Interviewer: The target is a RelE/ParE family toxin of a type II toxin-antitoxin system from Roseateles.

Target sequence: MRFALSTQAFHDLAAILDRIRAENPLAAERYGRLFRRTFGTLAAMPGIGTRADGAGTLEFTFQRNYRIVYRPAGSTIWITRVVHVARMRSHALGSG

Starting nanobody: QVQLQESGGGLVQAGGSLRLSCAASGGTSGIKEMAWFRQAPGKAREFAAGILGIIDYLDYEDSVKGRFTISRDNAKNTMYLQMNSLKPEDTAVYYCAAKVNSGGFNLNNIGIYDYWGKGTQVTVSS

Structure prediction before any mutation:
């Protein structure tokens, strides 16, 4: 199974990597490889994500800081969003 | 205003190897995806291999996996296709394609590519 990126997911990913690159170009390359491996894993095993809003939409948390939103469609998974998720947003934990 | 120029095609015996190059020039800063397509005599142009540049994701059509290797040299704005263990069915014109800017990204979708090279002939004799 192969993955593809929606327009919004491409822009999400570019913004994330550009922000990282502005501080550390080598880190941006490492994160690029990590994202690539993760997208490949989701293409190989789409069921490791959890159900999200909408029919057929799944989510997977990457590095605790990023939520990858995707949906399988035939032999392709479509990455529809890559969202930076603040680690401190849980009401139950209240801390970092 | 991106221009693509393929090179490295030719005649080779079955089992042999060739390395194709695709040099990009002009306004190349916006190139997001690059791919090789091929067109055998009497057939449609079909995906062979591609690169999504933002994360260096590589993909291959099933019939070439393990035999072809796509790569890119960003400093030279050049994409390569190393073709090993060539078979007569690999005989085709090979085209380099590039996508600039916006839109969804799907490496094997021929319709998303904005710029195309003129092609280079690869002929594999039995």
């Amino acid at each position: 199974m192969r993955f593809a990126l929606s327009t919004q997911a491409f822009h999400d990913l570019a913004a994330i990597l550009d922000r990282i690159r502005a501080e550390n170009p080598l880190a941006a390359e490492r994160y690029g490889r990590l994202f690539r491996r993760t997208f490949g894993t989701l293409a190989a095993m789409p069921g490791i994500g959890t159900r999200a809003d909408g029919a057929g939409t799944l989510e997977f948390t990457f590095q605790r800081n990023y939520r990858i939103v995707y949906r399988p469609a035939g032999s392709t998974i479509w990455i529809t969003r890559v969202v930076h998720v603040a680690r401190m947003r849980s009401h139950a934990l209240g801390s970092g | 205003q991106v221009q693509l120029q393929e090179s490295g095609g030719g005649l080779v015996q079955a089992g042999g190897s060739l390395r194709l190059s695709c040099a990009a020039s002009g306004g190349t800063s916006g190139i997001k995806e690059m791919a090789w397509f091929r067109q055998a005599p009497g057939k449609a142009r079909e995906f062979a291999a591609g690169i999504l540049g933002i994360i260096d994701y590589l993909d291959y059509e099933d019939s070439v996996k393990g035999r072809f290797t796509i790569s890119r040299d960003n400093a030279k704005n050049t994409m390569y296709l190393q073709m090993n263990s060539l078979k007569p069915e690999d005989t085709a014109v090979y085209y380099c394609a590039a996508k600039v800017n916006s839109g969804g990204f799907n490496l094997n979708n021929i319709g998303i590519y904005d710029y195309w090279g003129k092609g280079t002939q690869v002929t594999v004799s039995s």

Designer: All structures and binding effects here are model predictions, with no experiment behind them.

Interviewer: The first trial is D56W+G103K, numbering sequentially along the chain. The binder's D56 in CDR2 grazes target R36, and its G103 in CDR3 grazes target T7. What happens?

Designer: Predicted binding is far weaker, and the model cannot place the binder confidently. Two bulky side chains may crowd the interface, but their effects cannot be separated.

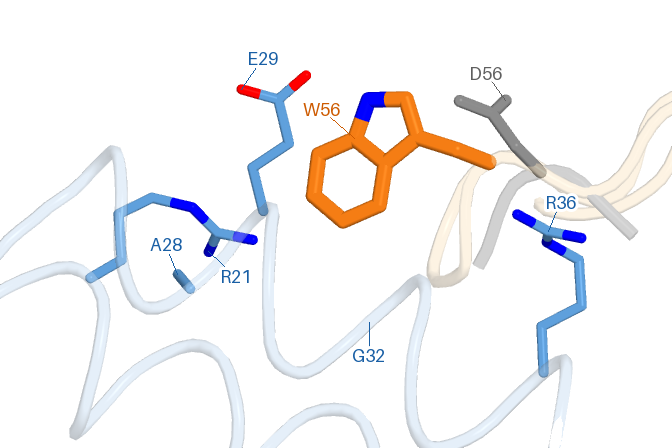
D56W near target E29, G32 and R36, with the old side chain gray, the new one orange and target residues blue. In every panel, a dashed line is a polar contact in that particular model; a bond that most other predictions lack is treated as absent in the text.

Interviewer: What about Y57H? This CDR2 tyrosine rests against target F3 and R36.

Designer: Predicted affinity rises, making this the running best. Histidine keeps both contacts, and the binder's L52 now reaches target F10. The smaller ring may let the loop settle more closely.

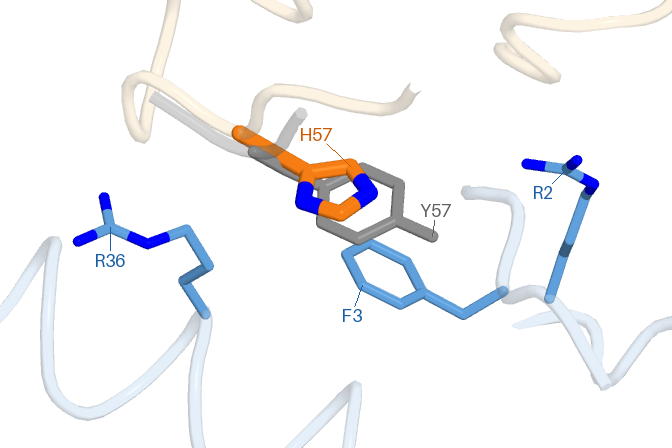
Y57H with target R2, F3 and R36.

Interviewer: With H57 in place, how does S102R fare? The CDR3 serine only brushes target T7.

Designer: It scores below the running best. Arginine reaches target H11, but the binder's L52 loses target F10 and its F105 loses target L5. The new contact seems to cost more central packing.

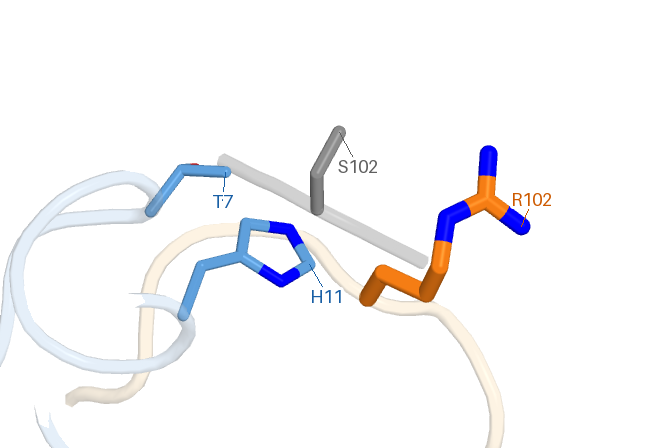
S102R with target T7 and H11.

Interviewer: Next is D56Y. In the running best, D56 makes a backbone hydrogen bond to target R36.

Designer: The predicted effect is negative. Tyrosine keeps that bond and lies against target E29 and R33, while the binder's I54 gains target L17. However, neighbouring I55 loses target L13 and its own backbone bond to R36. The ring probably shifts I55, and removing a negative charge near arginines may also hurt.

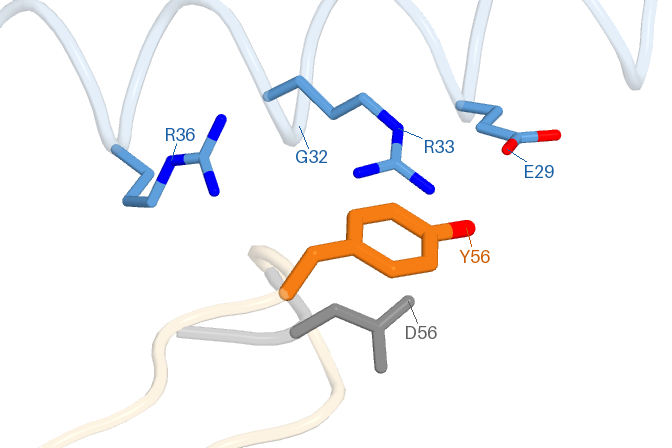
D56Y with target E29, G32, R33 and R36.

Interviewer: And I55F+N108Q? I55 in CDR2 nestles among target F3, L13, G32, R36 and F39, with that backbone bond to R36. N108 in CDR3 touches target R2.

Designer: Predicted affinity falls sharply, and no reliable pose emerges. Phenylalanine may be too large for the space isoleucine fills, though N108Q could contribute.

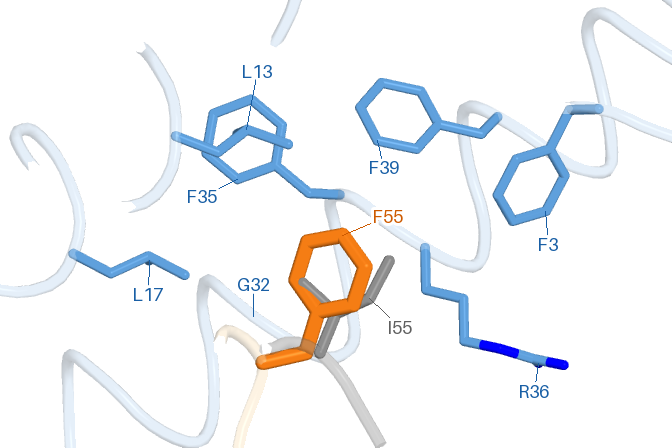
I55F among target F3, L13, G32, R36 and F39.

Interviewer: What does I54Y+I55S do? I55 occupies that same pocket, and I54 beside it contacts target F10, L13 and A14.

Designer: It scores far below the running best, with no confident placement. Tyrosine adds bulk while serine removes hydrophobic surface. Either could spoil the fit against this greasy patch.

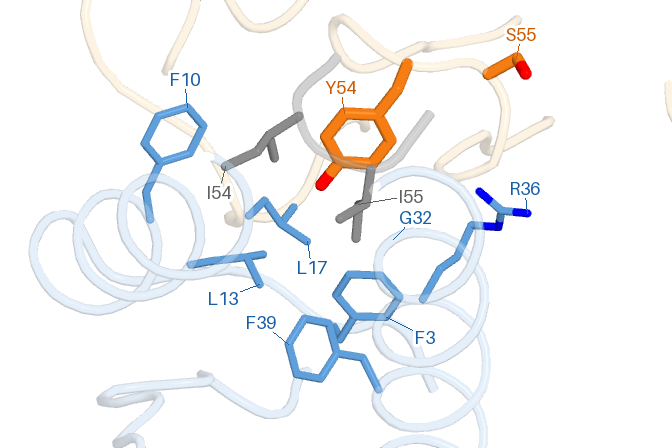
I54Y+I55S laid onto the earlier design's pose, with target F3, F10, L13, R36 and F39.

Interviewer: Take F105K. This CDR3 phenylalanine touches target L5 and F10, and its backbone hydrogen-bonds to the backbone of L5.

Designer: Predicted binding is greatly reduced. Lysine keeps the backbone bond and adds a hydrogen bond to target T7, but loses both packing contacts. Elsewhere, the binder's I54 gains target L17, while I55 loses L13 and N106 loses A4. A charged chain is probably a poor substitute for a ring on this hydrophobic surface.

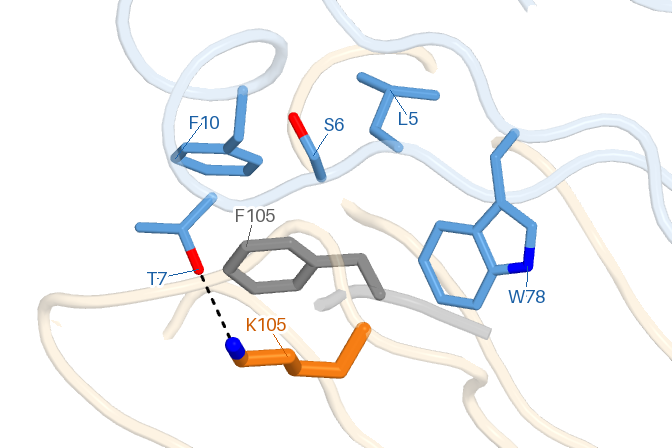
F105K with target L5, T7 and F10.

Interviewer: How about G103L? The binder's glycine now makes a backbone hydrogen bond to target T7.

Designer: Predicted binding is weaker. The bond disappears, and leucine hardly meets T7. Glycine may allow a backbone shape that residues with side chains adopt less easily.

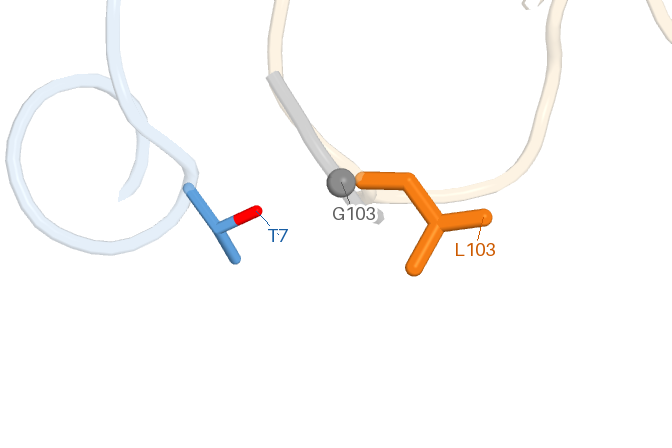
G103L beside target T7.

Interviewer: Then comes G104P+N108D, both in CDR3. G104 lightly touches target L5, T7 and W78, and N108 lies against target R2.

Designer: The predicted effect is positive, and the pair joins Y57H in the running best. Proline packs against target W78 and aspartate forms a salt bridge with R2, although the binder's L52 loses target F10. Proline may stiffen the loop, and aspartate complements arginine's charge, but neither can be credited alone.

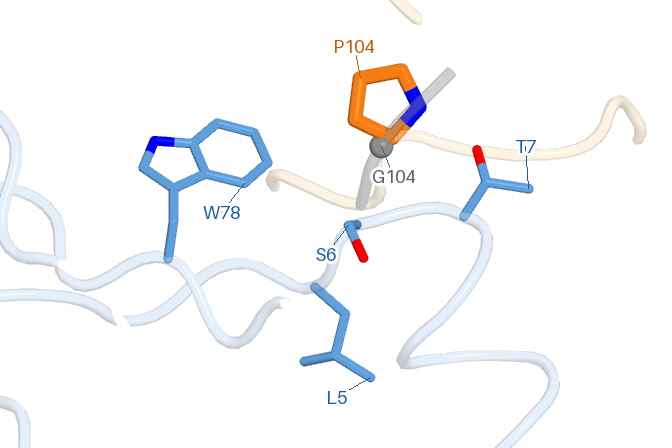
G104P with target L5, T7 and W78.

Interviewer: On that design, what does L52P do? This CDR2 leucine contacts target L5.

Designer: Predicted affinity drops steeply, and the pose becomes uncertain. Proline lacks leucine's reach and a backbone NH, so it may distort the stretch leading to the binder's I54 and I55.

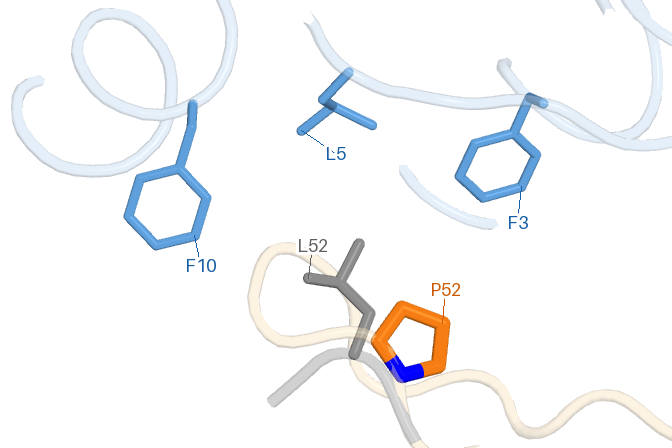
L52P laid onto the earlier design's pose, with target F3, L5 and F10.

Interviewer: What about F105Q? Here the phenylalanine has its backbone bond to target L5 and rests on target F10.

Designer: It scores below the running best. Glutamine keeps the bond and touches both L5 and F10, so the contacts alone don't explain it. As with lysine, a polar side chain likely suits this surface less well than an aromatic ring.

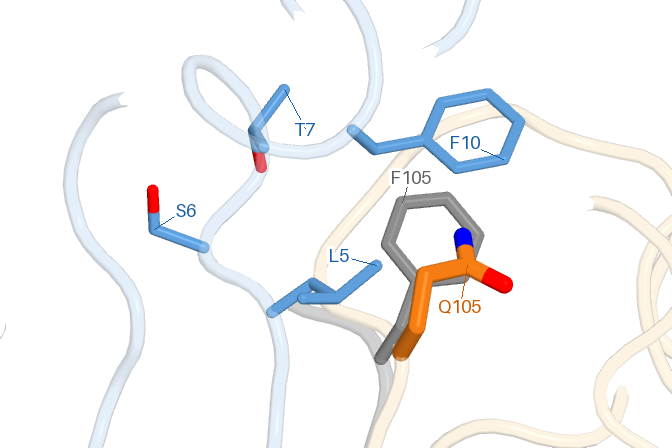
F105Q with target L5, T7 and F10.

Interviewer: And S102K, where the binder's serine skims target T7 and H11?

Designer: Predicted binding is essentially unchanged, so the running best stays. Lysine only grazes T7, and the binder's D108 adds packing against target R2. Unlike arginine earlier, it doesn't settle on H11, which suggests that positive charge alone was not the problem.

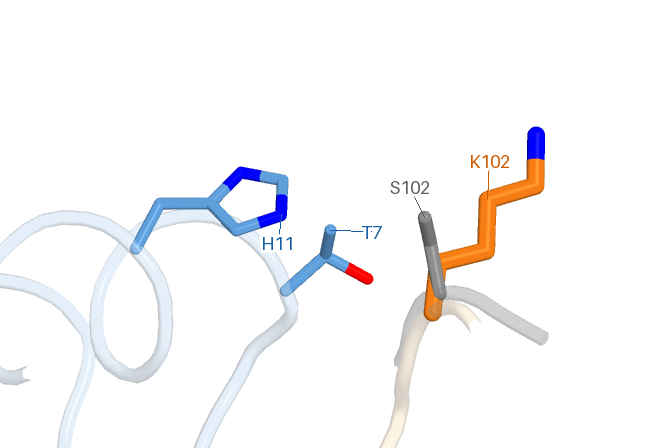
S102K with target T7 and H11.

Interviewer: How does V100T+F105Q fare? V100 in CDR3 has no consistent target contact, while F105 bonds to target L5 and touches F10.

Designer: Predicted affinity falls. Threonine also stays clear of the target, glutamine makes the same contacts as before, and the binder's D108 packs against target R2. F105Q alone already lowers predicted binding, and V100T does not rescue it.

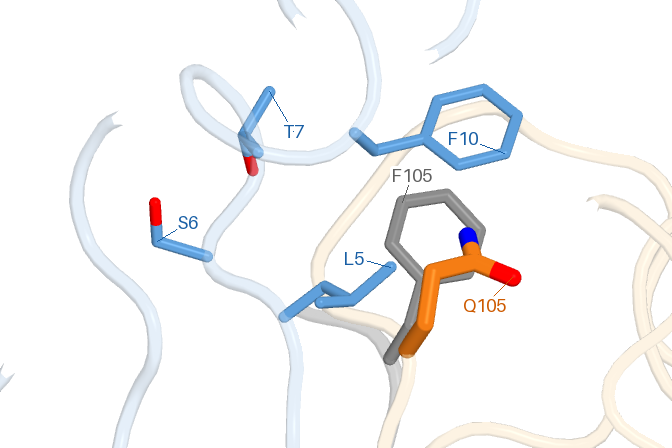
F105Q with target L5, T7 and F10.

Interviewer: What happens with P104I? The binder's proline sits against target W78.

Designer: Predicted binding is reduced. Isoleucine still meets W78, so proline's advantage may lie in how it shapes the loop.

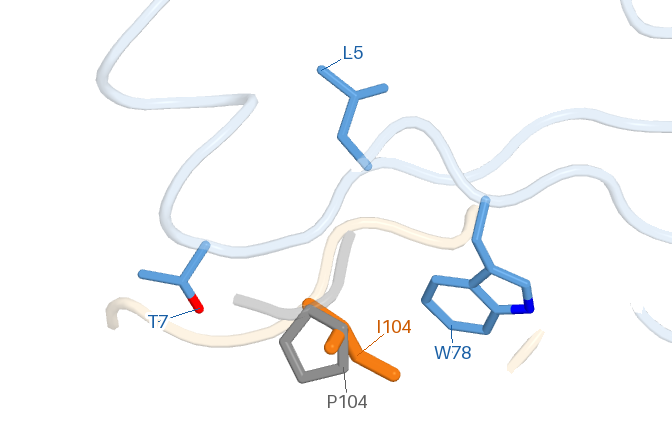
P104I with target L5, T7 and W78.

Interviewer: Consider K32S. This CDR1 lysine leans on target F10.

Designer: The predicted effect is negative. Serine still touches F10 and the binder's D108 gains packing on target R2, but its D56 loses the backbone bond to target R36. Lysine's long carbon chain may cover the ring better.

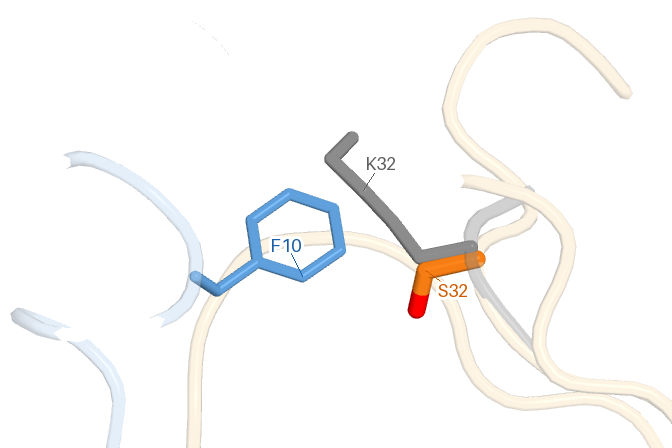
K32S beside target F10.

Interviewer: And G103S, replacing the binder glycine whose backbone bonds to target T7?

Designer: Predicted binding is much weaker. Serine barely reaches T7 and the bond is lost, even though the binder's S102 gains a backbone bond to T7 and D108 packs against target R2. Both serine and leucine lose out, which points to a need for glycine's backbone freedom. The contacts don't explain why serine costs so much.

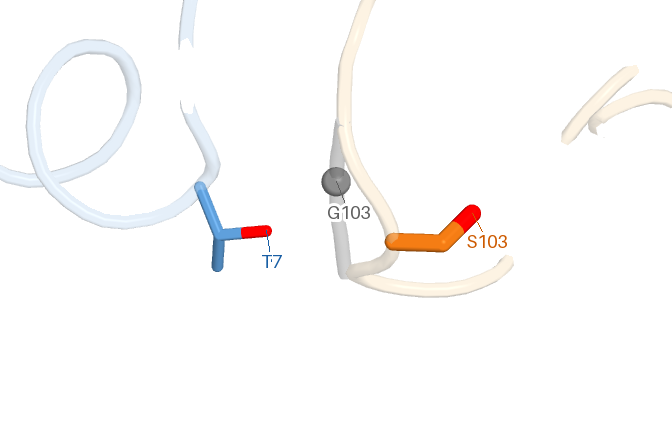
G103S beside target T7.

Interviewer: Which design is best overall?

Designer: The one carrying Y57H+G104P+N108D. It scores far above the start, with a confidently predicted interface.

Final sequence: QVQLQESGGGLVQAGGSLRLSCAASGGTSGIKEMAWFRQAPGKAREFAAGILGIIDHLDYEDSVKGRFTISRDNAKNTMYLQMNSLKPEDTAVYYCAAKVNSGPFNLDNIGIYDYWGKGTQVTVSS

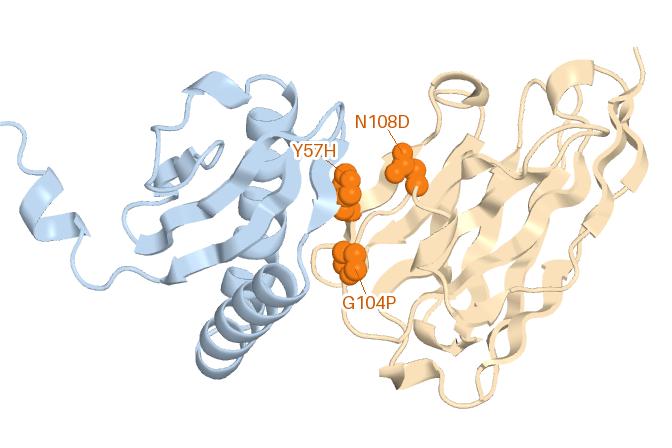
The whole final complex, with the target pale blue, the binder pale orange and side chains that differ from the start as orange spheres.

Interviewer: What does this target want from a binder?

Designer: The predictions favor aliphatic side chains at binder positions 52, 54 and 55. L52 meets target L5, I54 covers F10, L13, A14 and L17, and I55 fits among F3, L13, G32, R36 and F39. Nearby, they favor histidine over tyrosine at 57, against target F3 and R36, and aspartate at 56. Lysine at 32 is preferred to serine against target F10.

In CDR3, they favor glycine at 103 for the backbone bond to target T7, proline at 104 against W78, and phenylalanine at 105, bonding to L5 and covering F10. Target R2 pairs with the binder's acidic D59 and D108, though the benefit of D108 is seen only together with P104.

They argue against proline at 52, bulky rings at 56, arginine at 102, replacing G103, and polar or charged residues at 105. Changing I54 or I55 also looks risky, although those mutations come only in pairs. Extra contacts at the rim appear to help little when they disturb the hydrophobic centre.